Researcher: The target is YubB ferredoxin-like domain-containing protein: MSPRQWGFDPNSGGSKIPPNVKTDVEKRIFALAEKEFKGKYTRLEIRFRSQFCYIDAYTEPVLTEGWPPDDWSESREEYAERLRNTPTHLCRLRYFGNDEWGFAFYTYSHEKYELSMYDDGQFTGTPERAFLISAGAYLNE

The starting minibinder is: DFEEIKKDLTSEESLKIFSERMKEIKSENYFASFLKVFSEFMEEYGVSFTSDNISQYVINMIKLMVAFDRYERR

This is the structural model for those sequences.
């Protein structure tokens, strides 16, 4: 028996994002980031592919004292530069139309986007709500 | 209250115990597994999932997911 027969599955499907929706999401997220996370990132990158919107941030690294260890292949300066040029994957949004988006965060240990719920317990919500949660978790630490 | 719990749970010692517990729970759904382990730890602080704390509960769970994922990468 399929979950789709009994309702909506936030972890599959979705609709191709129309161009006007892409532009709208970009404006909303850049405005929110400037308002709430100014100084917490060096740039944001928003990319669209079919039903998906990927939001990445670049940051100035804060290096742990004594890291990298003496046997590490990079100097501390080289390590910092690599981190500056490595994006932090904040979230992936999945479009269902009518400004309803599924939300996933990236696990580096599993190397994939994992479904998450919003802070109201729902599995769909707005780009702003997803961004506040993910950027709040990744950029305010 | 959640801030003090977060500090304890994000310590290397706590993340190590959390990691061992995650390995014991064999689930096909990472979110469900994480929620189960997180709720076990929160019960030790006397904090249950309620309609009054759902927002703070979920936000802090996701923050711990990020810290745990960083721990697992090392």
């Amino acid at each position: 028996m399929s979950p789709r027969q009994w309702g909506f599955d936030p972890n599959s499907g979705g609709s191709k994002i129309p161009p006007n929706v892409k532009t709208d999401v970009e404006k909303r997220i850049f405005a929110l980031a400037e308002k709430e996370f100014k100084g917490k990132y060096t740039r944001l990158e928003i990319r669209f592919r079919s039903q998906f919107c990927y939001i990445d941030a670049y940051t100035e690294p804060v290096l742990t004292e004594g890291w990298p260890p003496d046997d590490w292949s990079e100097s501390r300066e080289e390590y910092a530069e690599r981190l500056r040029n490595t994006p932090t994957h904040l979230c992936r949004l999945r479009y269902f139309g009518n400004d309803e988006w599924g939300f996933a965060f990236y696990t580096y240990s599993h190397e994939k986007y994992e479904l998450s719920m919003y802070d109201d317990g729902q599995f769909t919500g707005t780009p702003e709500r997803a961004f506040l949660i993910s950027a709040g978790a990744y950029l305010n630490e | 209250d959640f801030e003090e719990i977060k500090k304890d749970l994000t310590s290397e010692e706590s993340l190590k115990i959390f990691s061992e517990r995650m390995k014991e729970i064999k689930s096909e759904n990472y979110f469900a597994s994480f929620l189960k382990v997180f709720s076990e730890f929160m019960e030790e602080y006397g904090v249950s999932f309620t309609s009054d704390n759902i927002s703070q509960y979920v936000i802090n769970m996701i923050k711990l997911m990020v810290a745990f994922d960083r721990y697992e990468r090392r």

Modeller: All structures and binding outcomes here are computed, and none is measured.

Researcher: What does I62M/E72R do to the binder?

Modeller: It ranks far lower, with no reliable placement on the target. Both positions are in binder helix 4, where I62 rests against target I133 and E72 grazes target S109. The longer methionine may crowd the interface, but the charge reversal could also matter. The starting design remains the incumbent.

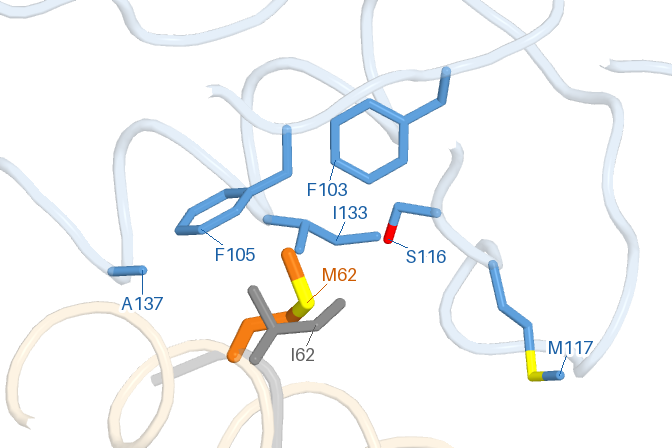
I62M near target F105, I133 and A137, with the old side chain gray, the new one orange and target residues blue. Each close-up shows one of several predicted models, with close polar atoms joined by dashes; the text follows the consensus of the predictions, so the two can differ.

Researcher: And F2Y/I62A?

Modeller: The modelled interface improves greatly, making this the incumbent. Position 2, in helix 1, has no lasting target contact either way. A62 lightly brushes target F105, I133 and A137, while binder S55 gains a backbone-to-backbone hydrogen bond with target D119. A smaller side chain may let helix 4 settle closer, though neither substitution is tested alone.

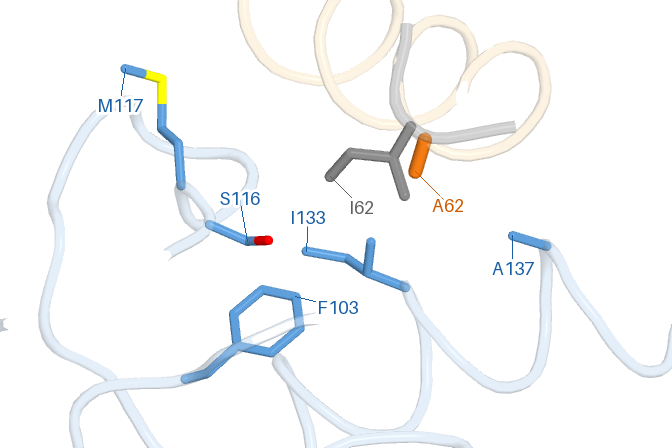
I62A beside target M117, I133 and A137.

Researcher: How does I54L/S55E/K63R fare?

Modeller: Far lower than the incumbent, and its binding mode is unresolved. In helix 4, I54 touches target D120 and G121, S55 hydrogen-bonds to target D119, and K63 lies against target A137. Leucine and arginine keep their predecessors' general chemistry, while glutamate brings negative charge to an acidic loop. The cause cannot be singled out.

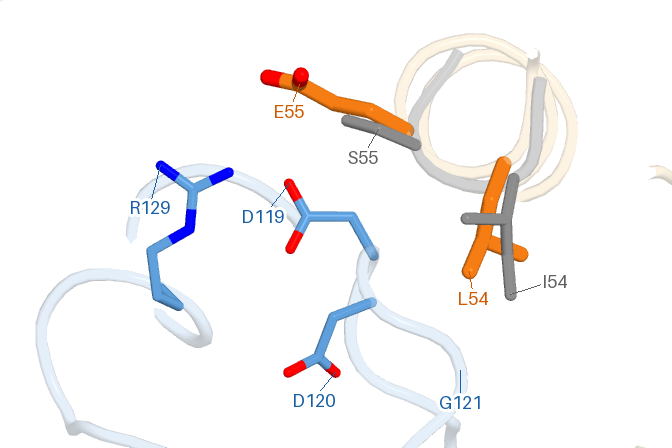
I54L and S55E near target D119, D120 and G121.

Researcher: What about V58I/A62K/D69W?

Modeller: The modelled interface deteriorates severely, leaving no dependable pose. Binder V58 normally meets target M117 and D119. D69, further along helix 4, contacts target T107 and Y108 and hydrogen-bonds to the Y108 and S109 backbone and to S109's side chain. Tryptophan cannot accept those bonds as a carboxylate does, and lysine at 62 puts length and charge against a hydrophobic patch.

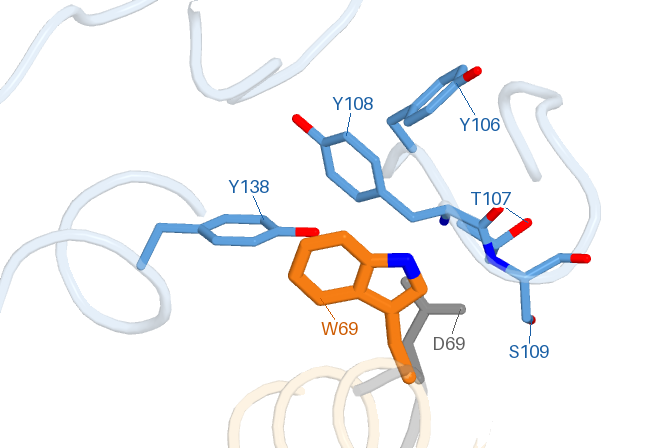
D69W laid onto the earlier design's pose, near target T107, Y108 and S109.

Researcher: Does Y30H/I54L/A62P/E72Q change the ranking?

Modeller: It ranks much lower and cannot be placed with confidence. Y30, in binder helix 3, spreads across target T107, H110 and E114, and histidine offers a smaller ring. Proline at 62 could also distort helix 4, since it lacks the amide hydrogen that helical bonding needs.

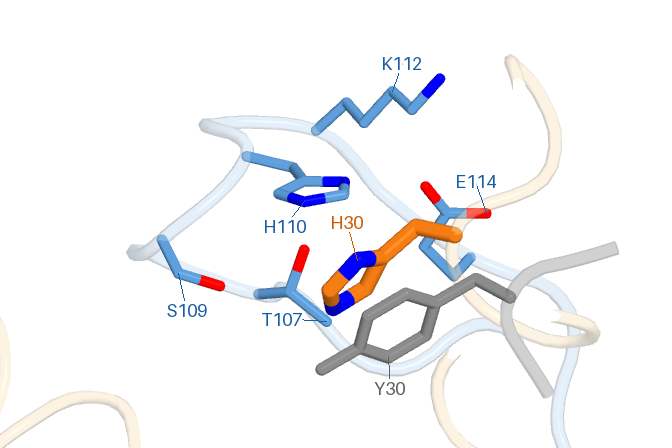
Y30H near target T107, H110 and E114.

Researcher: And Y30W/A62F/D69G/R73Y?

Modeller: This ranks far lower too, with no trustworthy pose. Glycine removes the hydrogen-bonding carboxylate at 69, phenylalanine adds bulk at 62, and tryptophan enlarges the ring at 30. R73, which leans on target Y108, changes as well. Any of these might contribute.

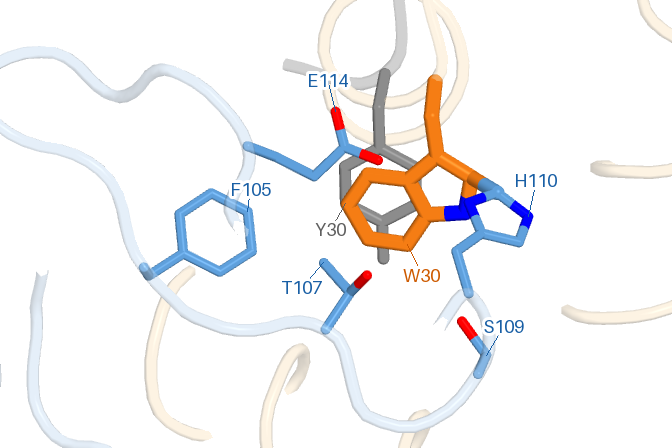
Y30W beside target T107, H110 and E114.

Researcher: What happens with F31I/E72I?

Modeller: The modelled interface deteriorates sharply, and the binder's position becomes uncertain. F31, in helix 3, nestles against target S116, M117 and F123, whereas E72 only skims target S109. Losing the broad aromatic ring is therefore the likelier cause, though that is an inference.

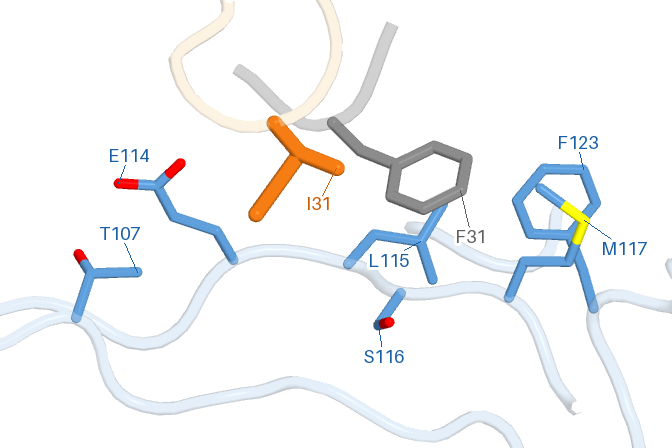
F31I near target S116, M117 and F123.

Researcher: How about I54M/I59W?

Modeller: It ranks lower. M54 keeps isoleucine's contacts with target D120 and G121. Where I59, also in helix 4, touches only target D119, tryptophan hydrogen-bonds to it and reaches target L132 and I133. The contacts do not explain the decline, so added contact is no guarantee of improvement.

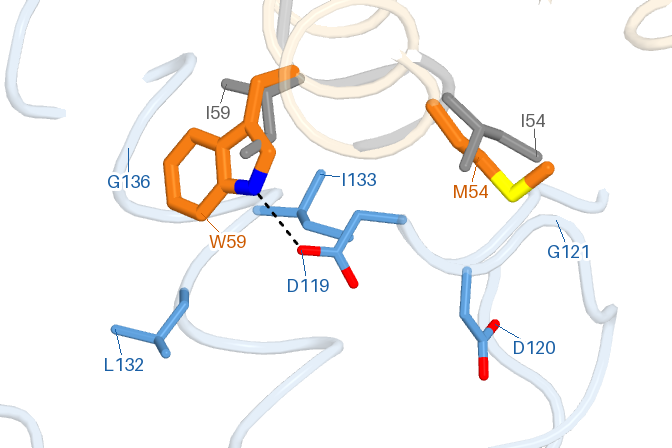
I54M and I59W near target D119, D120, L132 and I133.

Researcher: What does D1G/M65R/R73M give?

Modeller: A higher rank, and a new incumbent. In helix 4, R65 keeps methionine's contact with target F105 and adds hydrogen bonds to the backbone of target E114 and L115. Arginine suits such a site, with a hydrocarbon stem for the ring and a tip that donates to carbonyls. M73 touches target S109 as well as Y108, and position 1 stays clear of the target. The new bonds plausibly help, but the credit cannot be divided.

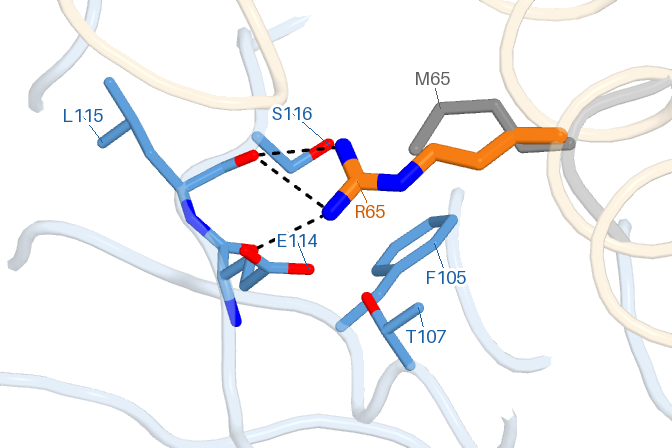
M65R beside target F105, E114 and L115.

Researcher: And T10A/I54V?

Modeller: The ranking is essentially unchanged, so the incumbent stays. Position 10, in helix 1, makes no lasting target contact. The shorter V54 keeps target D120 but loses G121, which suggests that contact is dispensable.

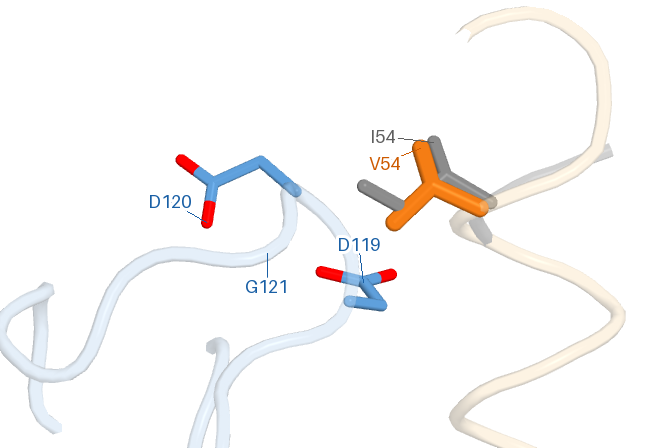
I54V near target D119, D120 and G121.

Researcher: Where does V66L/D69L land?

Modeller: Far lower, without a credible pose. V66, in helix 4, fits against target A137 and Y138, where leucine may be too long. At 69, leucine resembles aspartate in shape but cannot make its side-chain hydrogen bonds to the target's Y108–S109 loop.

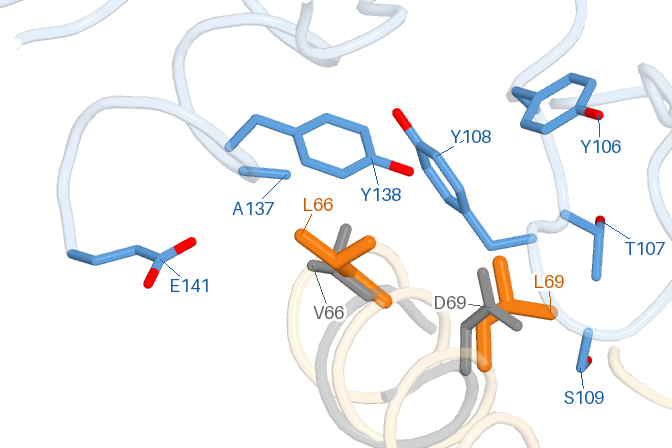
D69L and V66L laid onto the earlier design's pose, near target Y108, S109, A137 and Y138.

Researcher: What about Y30L/F31W?

Modeller: The modelled interface deteriorates greatly. L30 retains target H110 but loses T107 and E114. W31 keeps phenylalanine's contacts with target L115, M117 and F123 and adds S116. Lost coverage at 30 is the visible cost, although tryptophan's bulk may contribute.

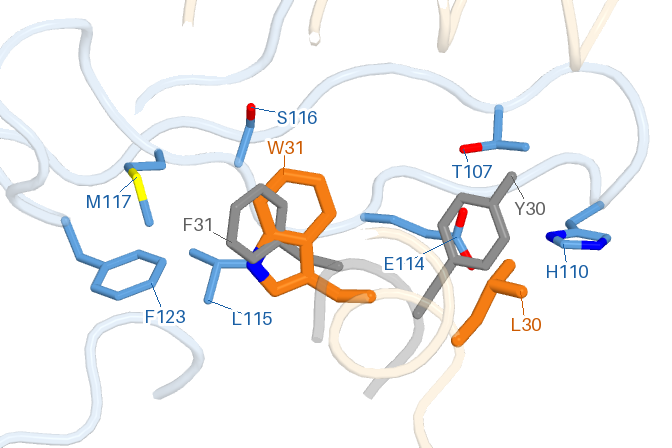
F31W and Y30L near target T107, H110, M117 and F123.

Researcher: How does K6Y/L35F/E43S/I54V compare?

Modeller: It ranks higher and becomes the incumbent. Position 6 in helix 1 and positions 35 and 43 in helix 3 have no lasting target contact, before or after. V54 again gives up target G121, a substitution that made little difference alongside T10A. The contacts leave the gain unexplained; an effect on the binder's own fold is possible.

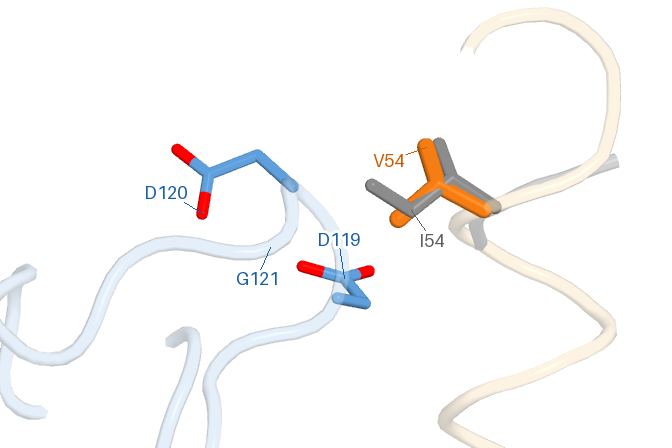
I54V beside target D120 and G121.

Researcher: And F49W/S55F/V58I/V66A?

Modeller: That mutant ranks far lower. Binder loop residue 49 trades target M117 for G121. F55 touches target D119 but loses the backbone hydrogen bond, I58 keeps valine's partners, and A66 holds target Y138 while losing A137. The larger side chains may unseat the start of helix 4.

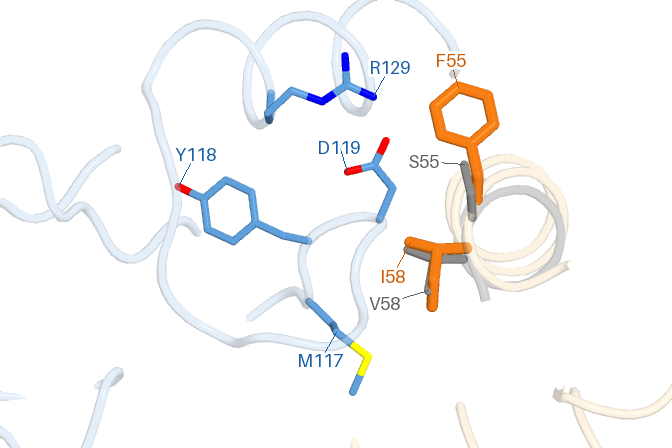
V58I and S55F near target M117, Y118 and D119.

Researcher: What comes of S55E/V66A/E72K?

Modeller: It ranks about level, and the incumbent is kept. E55 preserves the backbone bond to target D119 despite bringing like charges close. A66 still meets target A137 and Y138, K72 contacts target S109 and hydrogen-bonds to H110, and V58 gains target Y118. Gains and costs may cancel. S55E and V66A can evidently be tolerated, so neither is clearly to blame for earlier declines.

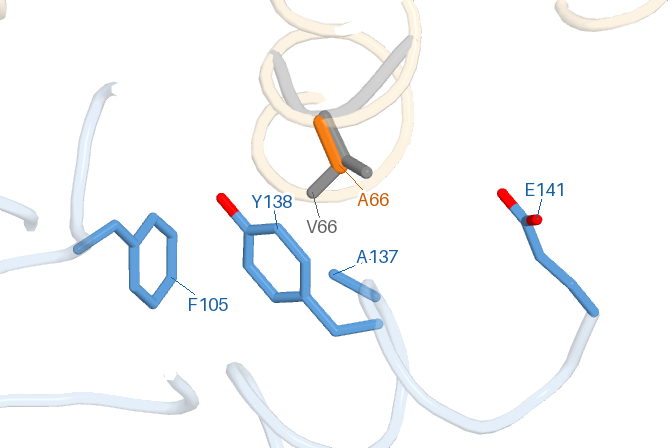
V66A near target A137 and Y138.

Researcher: What is the effect of N29W/A62T/E72S/M73L?

Modeller: The modelled interface deteriorates. Binder loop residue 29 goes from grazing target L115 to lying against L115 and F123. T62 adds target I133 to F105, while positions 72 and 73 keep their partners. However, binder Y30 loses target T107, F31 loses L115 and V66 loses A137. Extra bulk at 29 or 62 may shift the binder off those contacts.

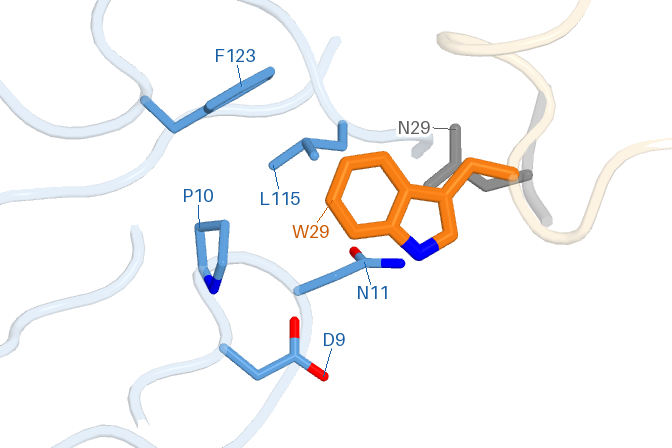
N29W near target L115 and F123.

Researcher: And G1D/F49K/V54I/R65M?

Modeller: It ranks lower. K49 loses phenylalanine's contact with target M117. M65 gives up target F105 and the backbone bonds to E114 and L115, merely brushing S116. Position 1 remains out of contact. I54 regains target G121, F31 picks up S116 and V66 reaches F105, apparently without compensating. This fits a role for R65, though F49 is lost with it.

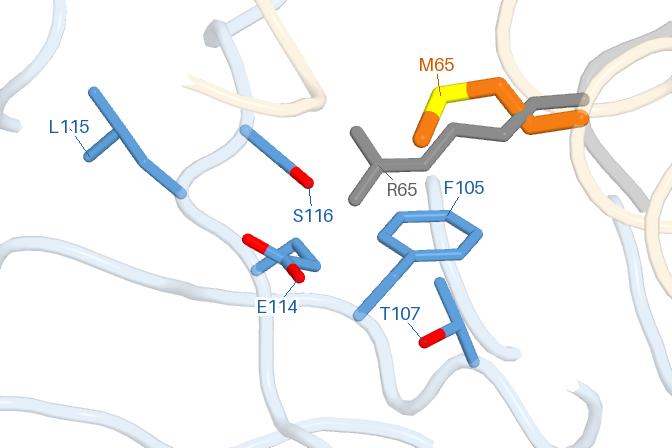
R65M beside target F105, E114, L115 and S116.

Researcher: How does Y30D/V66S/D69R do?

Modeller: The modelled interface deteriorates drastically, and no pose is convincing. Aspartate replaces the ring at 30 with negative charge near target E114. Serine puts a polar group against target A137 and Y138, and arginine replaces the hydrogen-bond acceptor at 69 with a long donor.

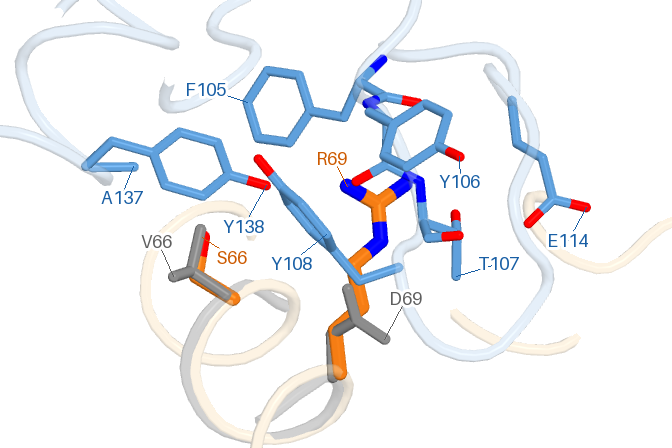
D69R and V66S laid onto the earlier design's pose, near target T107, Y108, A137 and Y138.

Researcher: Which design is best overall?

Modeller: The one carrying D1G/F2Y/K6Y/L35F/E43S/I54V/I62A/M65R/R73M. It ranks far higher than the start, with a confidently predicted interface: GYEEIYKDLTSEESLKIFSERMKEIKSENYFASFFKVFSEFMSEYGVSFTSDNVSQYVINMAKLRVAFDRYEMR

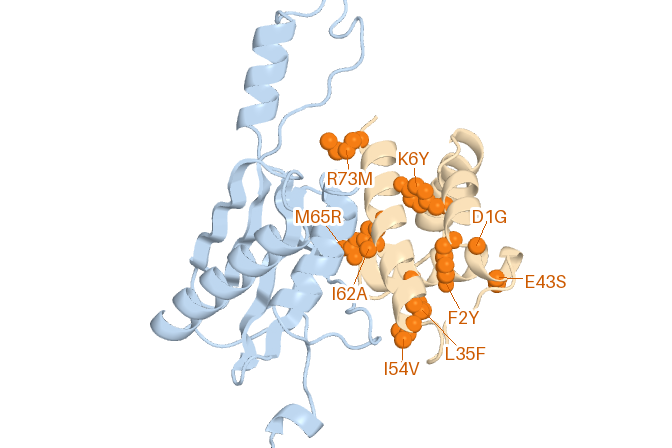
The final complex, with the target pale blue, the binder pale orange and side chains that differ from the start as orange spheres.

Researcher: What does this target want from a binder?

Modeller: The predictions favor a closely seated helix 4. It carries small A62 against target F105, compact hydrophobic V66 against A137 and Y138, and R65 bonding to the E114 and L115 backbone. D69 supplies acceptors for the target's Y108–S109 loop, with M73 alongside and R70 forming a salt bridge to target E141. At the helix's start, V54 and V58 provide modest hydrophobic contacts, and S55 bonds through its backbone to target D119.

They also favor aromatic rings: Y30 across target T107, H110 and E114, F31 against L115, M117 and F123, and F49 against M117.

Avoid enlarging position 62, replacing D69, Y30 or F31, or adding tryptophan just to gain contact. Every such mutant ranks lower, although each carries other substitutions too, so these are patterns in the predictions rather than isolated effects.